# Mutating a minibinder against a bacterial cupin domain-containing protein

The target was a bacterial cupin domain-containing protein.

Target sequence: MTASDKSGAIVTPDTAKVLHAFGEEVTIHLDGDRTAGTLTMWTEITPPGGGPPPHYHLNEDETFHVLEGRVSFLLDGKWREVGPGGAAFMPRGVIHTFKNVGDRPSRMLLTTTPSGFEKFFARCAAEFAKPGGPDMSRIIEIGVEHGIHFVQE

Starting binder sequence: DKKKKKKKFKFFFIFLIILFLLIRVAFSKVISKSGKGKKIVFEFIMFLLEIMYDALKEASKDVDSDDDDYSELTNLQFKVILLRQKLKKYQKRQ

All structures and outcomes described here were computed, so each change in affinity is a prediction and not a measurement.

## 1. Positions 57 and 82

The first variant changed binder lysine 57 to tyrosine and leucine 82 to isoleucine. Predicted affinity fell, and the starting design remained the reference.

Leu82, in the binder's third helix, had rested against target Ile140, Phe150 and Gln152. Lys57, in the second helix, had only grazed target Gly132, Pro134 and Asp135. The variant could not be placed reliably on the target, so no new contacts could explain the loss or assign it to either mutation.

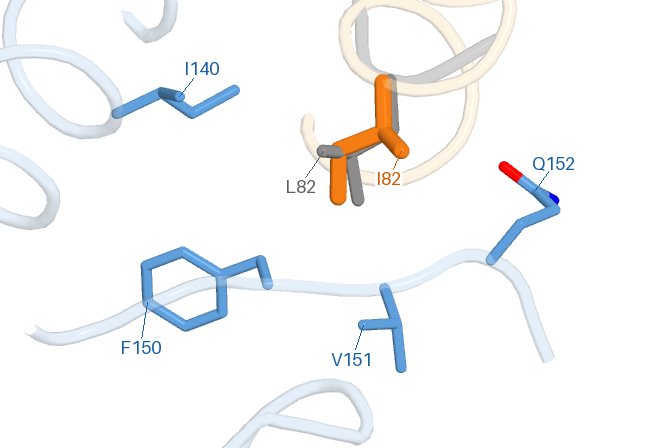
Leucine 82 to isoleucine, with the old side chain in gray, the new one in orange, and target Ile140, Phe150, Val151 and Gln152 in blue. Dashes in these pictures mark polar contacts in a single prediction; a bond that most other predictions lack is treated as absent in the text.

## 2. Position 78

Mutating binder phenylalanine 78 to leucine raised predicted affinity sharply, and this variant became the reference.

Phe78 had projected from the third helix into a hydrophobic patch formed by target Phe22, Pro53, Met136, Ile139, Ile140 and Phe150. Leucine kept these contacts except for Phe22 and Ile139. Meanwhile, binder Lys57 gained a hydrogen bond to the backbone of target Pro134, and binder Asn75 settled against target Pro52 and Pro53. The smaller side chain may have let the surrounding binder seat better than the rigid ring had allowed.

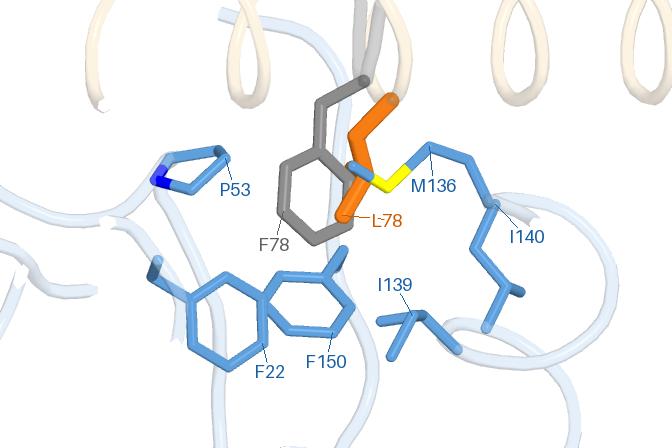
Phenylalanine 78 to leucine, with target Phe22, Pro53, Met136, Ile139, Ile140 and Phe150.

## 3. Positions 61 and 79

When binder lysine 61 was changed to asparagine and lysine 79 to arginine, predicted affinity rose. Both mutations were carried forward.

In the second helix, Asn61 turned a marginal contact with target Gly132 into close packing and a backbone hydrogen bond, a role that suits a short amide. Arg79 kept a backbone hydrogen bond with target Gln152, lost lysine's salt bridge to Glu153 and lay against Pro53. Binder Ser71 also gained a hydrogen bond to the backbone of target Phe22. Either mutation could have supplied the benefit.

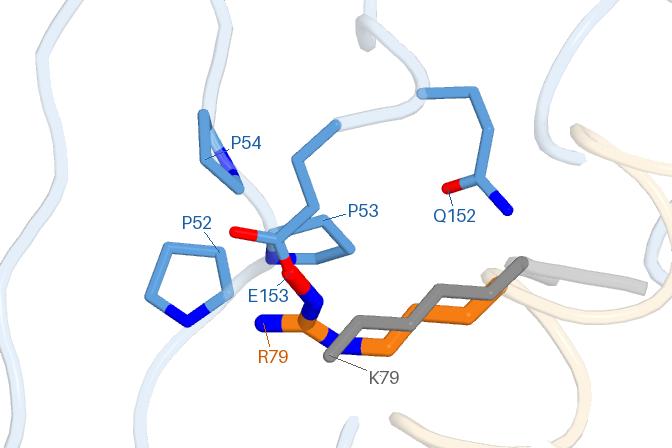
Lysine 79 to arginine, with target Pro52, Pro53, Pro54, Gln152 and Glu153.

## 4. Position 24

Changing binder arginine 24 to glutamine left predicted affinity about the same, and the reference was kept.

Arg24, in the first helix, had only brushed the target's terminal Gln152 and Glu153, and glutamine made similarly faint contact with Glu153. The positive charge apparently contributed little at this edge of the interface, despite the acidic residue nearby.

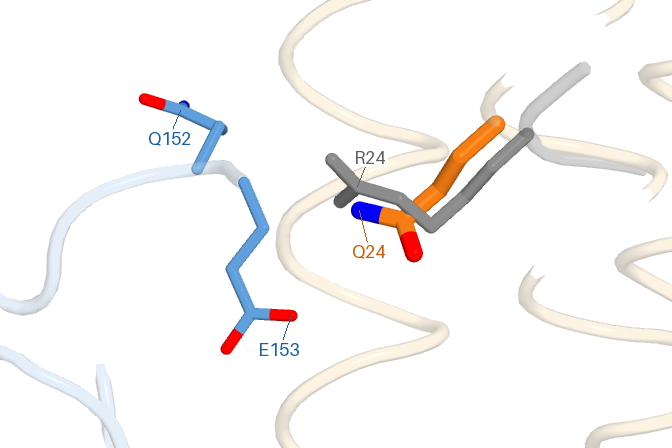
Arginine 24 to glutamine, with target Gln152 and Glu153.

## 5. Positions 63, 81 and 83

This variant combined binder valine 63 to serine, isoleucine 81 to leucine and leucine 83 to methionine. Predicted affinity fell, so none was retained.

Loop position 63 had no lasting target contact in either form. Leu81 kept isoleucine's contacts with target Met136 and Ile140 and added Ser137, while Met83 still met target Gln152. However, binder Thr74 lost contact with target Met136. The reshaped side chains may have disturbed neighboring packing, although no single mutation could be blamed.

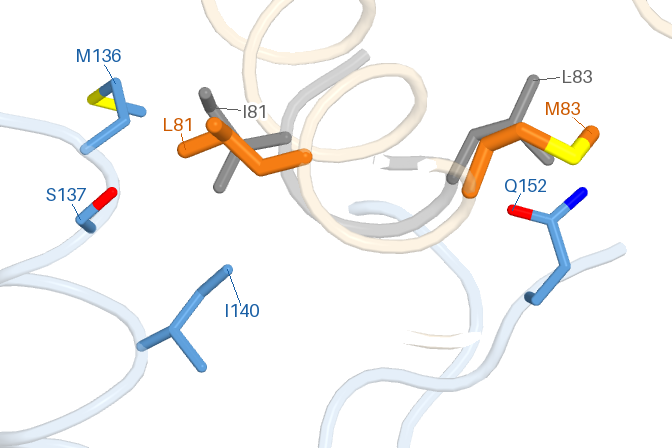
Isoleucine 81 to leucine and leucine 83 to methionine, with target Met136, Ser137, Ile140 and Gln152.

## 6. Positions 24, 70 and 71

Binder arginine 24 to lysine, tyrosine 70 to glutamine and serine 71 to tryptophan together caused a steep fall in predicted affinity. The reference stood.

Ser71 had hydrogen-bonded to the backbone of target Phe22 while fitting against Gly23 and Pro47. Tryptophan touched target Phe22 and Gly50 but lost that bond, and Gln70 retained target Phe128 but not Gly23. Binder Tyr53 and Lys57 also lost their bonds to the target backbone, although Lys24 gained one at target Glu153. A bulky indole may have displaced the binder, but its effect was not isolated.

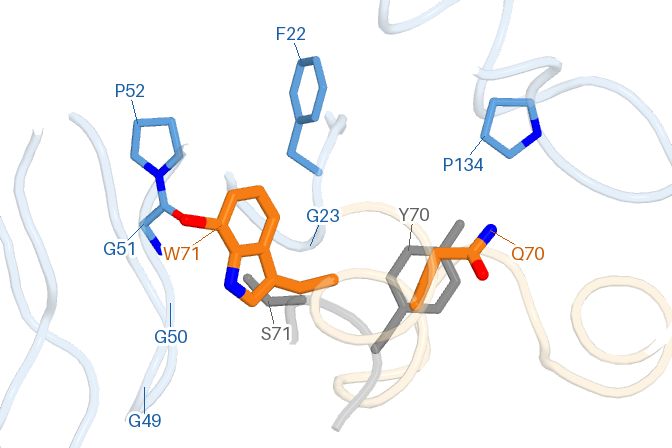
Serine 71 to tryptophan and tyrosine 70 to glutamine, with target Phe22, Gly23, Gly49 through Pro52, and Pro134.

## 7. Positions 24 and 74

Pairing binder arginine 24 to lysine with threonine 74 to valine raised predicted affinity, giving a new reference.

Lys24 stayed on the fringe of the interface. Val74, in the third helix, preserved threonine's contacts with target Phe128 and Met136 and added Phe22. Binder Lys57 also gained a hydrogen bond to the backbone of target Gly132. Valine has a methyl where threonine has a hydroxyl, which plausibly suited these nonpolar neighbors, though it was not tested alone.

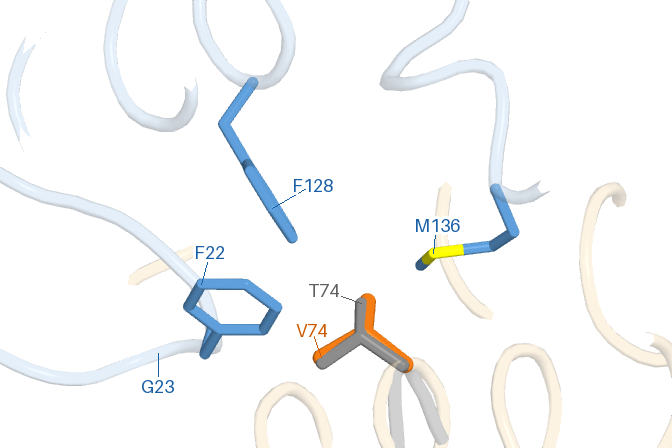
Threonine 74 to valine, with target Phe22, Gly23, Phe128 and Met136.

## 8. Positions 61, 71 and 72

The next variant changed binder asparagine 61 to histidine, serine 71 to phenylalanine and glutamate 72 to glutamine. Predicted affinity dropped sharply, and it was set aside.

His61 maintained the backbone bond to target Gly132, while Gln72 lost contact with target Gly49. Phe71 lay against target Gly49 and Gly50 and, lacking a hydroxyl, gave up the bond to Phe22. Binder Gln77 and Leu78 both separated from target Met136. Together with the tryptophan variant, this suggested that position 71 suited a small hydrogen-bonding residue.

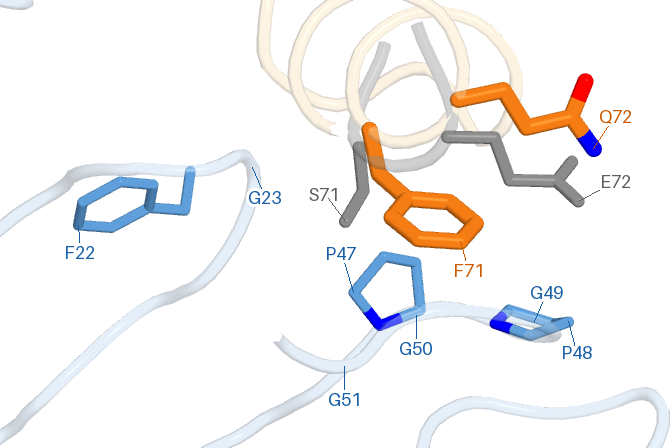
Serine 71 to phenylalanine and glutamate 72 to glutamine, with target Phe22, Gly23 and Pro47 through Gly51.

## 9. Positions 20 and 68

With binder phenylalanine 20 changed to asparagine and aspartate 68 to tryptophan, predicted affinity fell. Neither mutation was kept.

Asn20, in the first helix, lost a faint contact with target Gln152. Trp68, early in the third helix, only skimmed target Pro48, where aspartate had fitted closely. Nearby, binder Ser71 lost its bond to target Phe22 and bonded to the Gly51 backbone instead. The large ring may have shifted this end of the helix, or removing Phe20 may have affected the binder's own fold.

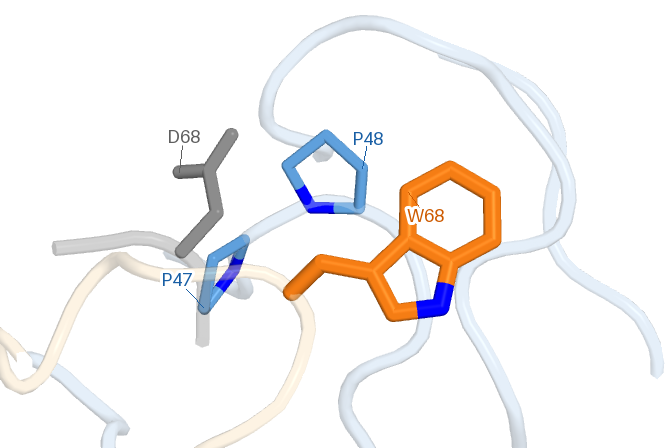
Aspartate 68 to tryptophan, with target Pro47 and Pro48.

## 10. Position 70

On its own, binder tyrosine 70 to lysine lowered predicted affinity, leaving the reference unchanged.

Tyrosine had lain against target Gly23 and Phe128, whereas lysine reached only Gly23. Binder Lys57 also lost its bond to target Gly132. A flexible, charged chain was probably a poor substitute for a broad aromatic surface beside the target's phenylalanine.

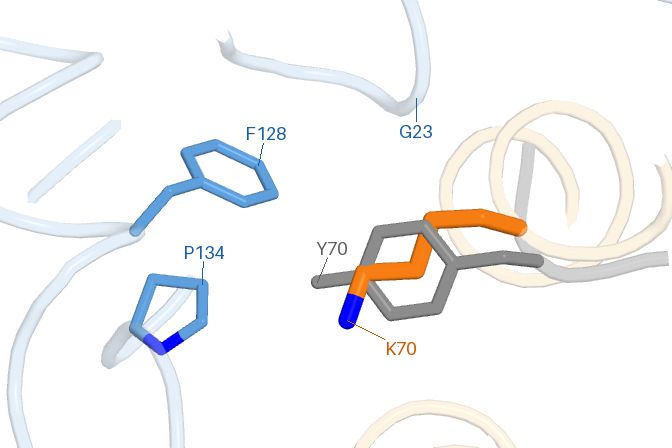
Tyrosine 70 to lysine, with target Gly23, Phe128 and Pro134.

## 11. Positions 67, 82 and 86

Binder aspartate 67 to proline, leucine 82 to isoleucine and lysine 86 to histidine were introduced together. Predicted affinity rose, and all three entered the reference.

Ile82 kept target Pro53 and Phe150 while exchanging Ile140 for Gln152. His86 also settled against Gln152, which lysine had hardly reached, and binder Leu78 gained target Phe22. Position 67 made no stable target contact, though proline might have steadied the start of the third helix. Because Ile82 had also appeared in the unfavorable first variant, the accompanying mutations or the changed background probably mattered.

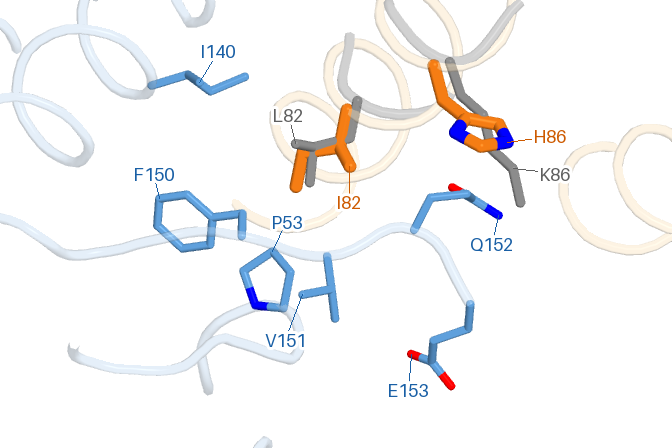
Leucine 82 to isoleucine and lysine 86 to histidine, with target Pro53, Ile140 and Phe150 through Glu153.

## 12. Positions 68 and 77

Mutating binder aspartate 68 to serine and glutamine 77 to histidine reduced predicted affinity, so the reference was retained.

Ser68 gained a hydrogen bond to the backbone of target Pro48, and His77 touched target Met136 as glutamine had. In the second helix, however, binder Tyr53 lost target Met136, and binder Lys57 lost its bonds to target Gly132 and Pro134. These losses appeared to outweigh the local gain.

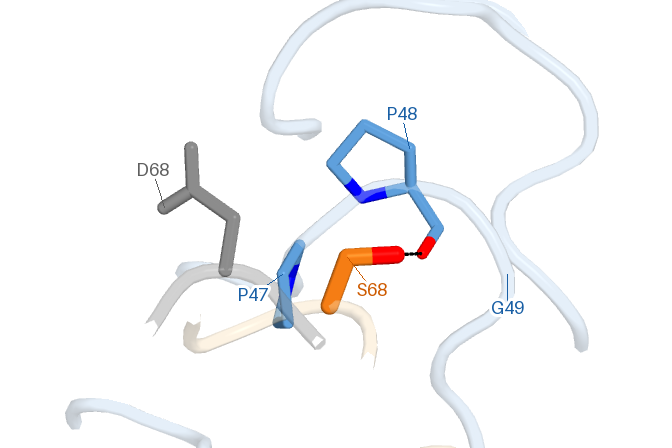
Aspartate 68 to serine, with target Pro47, Pro48 and Gly49.

## 13. Positions 38 and 53

Binder lysine 38 to asparagine and tyrosine 53 to phenylalanine made no appreciable difference to predicted affinity and were not adopted.

Both positions lay in the second helix, where residue 38 had no persistent target contact. Phe53 met target Met136 just as tyrosine had, suggesting that the ring sufficed and the hydroxyl was dispensable in this reference.

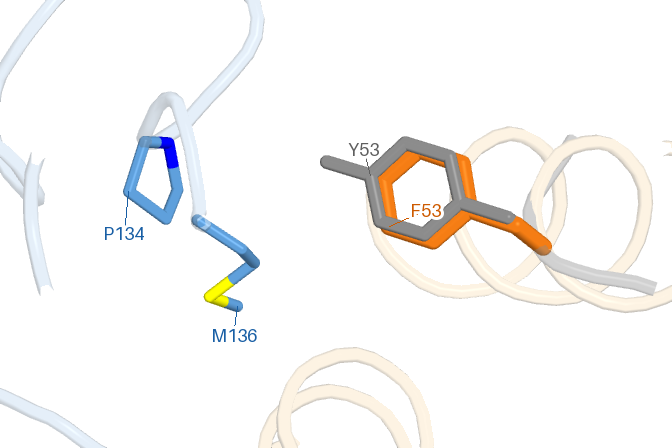
Tyrosine 53 to phenylalanine, with target Pro134 and Met136.

## 14. Positions 75 and 77

After binder asparagine 75 was changed to aspartate and glutamine 77 to histidine, predicted affinity fell steeply. The variant was discarded.

Asn75 had hydrogen-bonded to the backbone of target Gly51, whereas aspartate merely leaned on Pro53. A carboxylate cannot donate a hydrogen bond as an amide can, and it is costly to shield from water, which may have contributed. As in the previous His77 variant, binder Tyr53 and Lys57 lost their hold on the target.

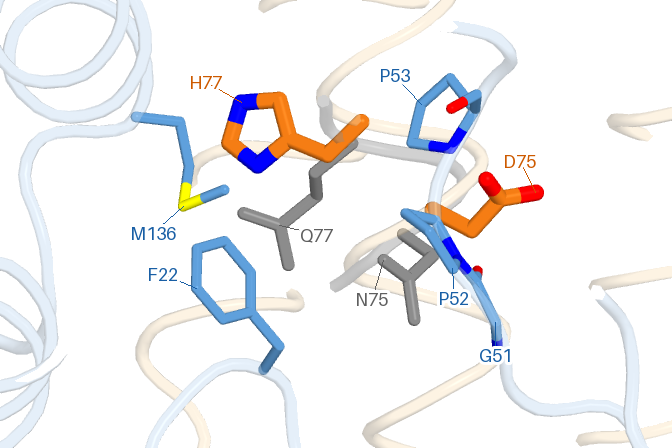
Asparagine 75 to aspartate and glutamine 77 to histidine, with target Phe22, Gly51, Pro52, Pro53 and Met136.

## 15. Positions 28 and 72

This variant changed binder serine 28 to tyrosine and glutamate 72 to glutamine. Predicted affinity held roughly steady, and the reference stayed.

From the first helix, Tyr28 just reached target Gln152 and Glu153. Gln72 preserved the contact with target Gly49, so the charge seemed unimportant. This made Gln72 a less likely cause of the large fall in variant 8.

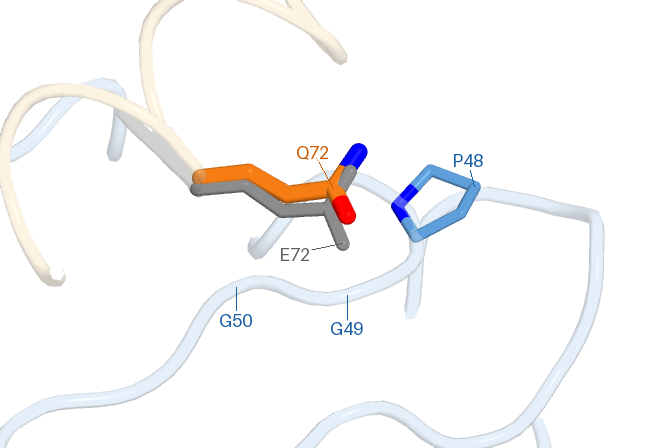
Glutamate 72 to glutamine, with target Pro48, Gly49 and Gly50.

## 16. Position 77

Tested alone, binder glutamine 77 to histidine lowered predicted affinity and was not kept.

Histidine still touched target Met136, but binder Tyr53 again lost that residue, and binder Lys57 lost its bonds to target Gly132 and Pro134. His77 was therefore sufficient to produce these losses, perhaps because its rigid ring altered how the second helix met the target. The steeper fall in variant 14 suggested an additional cost from Asp75.

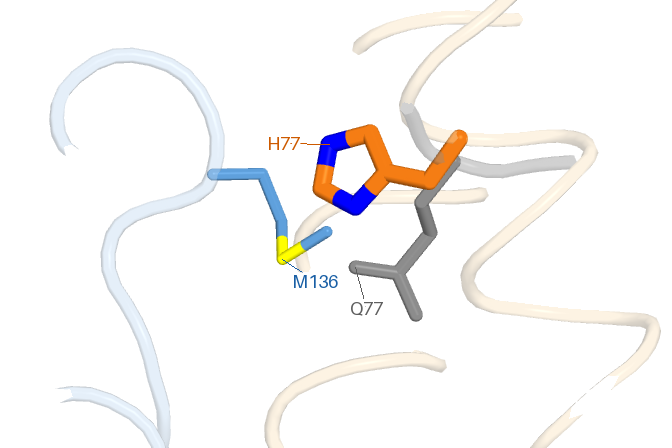
Glutamine 77 to histidine, with target Met136.

## The final design and the target's preferences

Variant 11 was the best design, with predicted affinity far above the start and a confidently modelled interface. Its new residues were Lys24, Asn61, Pro67, Val74, Leu78, Arg79, Ile82 and His86.

Final binder sequence: DKKKKKKKFKFFFIFLIILFLLIKVAFSKVISKSGKGKKIVFEFIMFLLEIMYDALKEASNDVDSDPDDYSELVNLQLRVIILRQHLKKYQKRQ

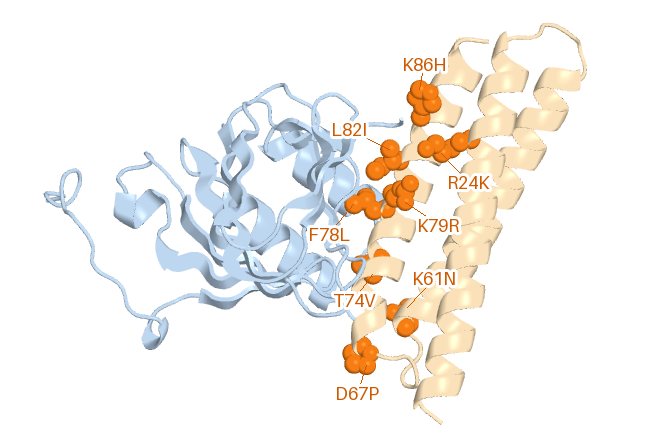
The final complex, with the target in pale blue, the binder in pale orange and side chains that differ from the start as orange spheres.

The predictions favored a third helix with a compact hydrophobic face. Binder Val74, Leu78, Ile81 and Ile82 covered target Phe22, Pro53, Phe128, Met136, Ile140 and Phe150, with the clearest evidence for leucine over phenylalanine at 78. Aromatic rings flanked this face, at binder position 70 against target Phe128 and at 53 against target Met136.

Around this core, the predictions favored polar side chains that bonded to the backbone of target loops: binder Ser71 to Phe22, Asn75 to Gly51, Asn61 to Gly132, and Lys57 to Gly132 and Pro134. Binder positions 24, 28, 38 and 72 appeared tolerant of the substitutions tried.

The predictions argued against lysine at binder position 70 and histidine at 77 and, on evidence from combined mutations, against aspartate at 75 and large aromatics at 68 or 71. Overall, they favored filling the hydrophobic patch without excess bulk while preserving the hydrogen bonds around it.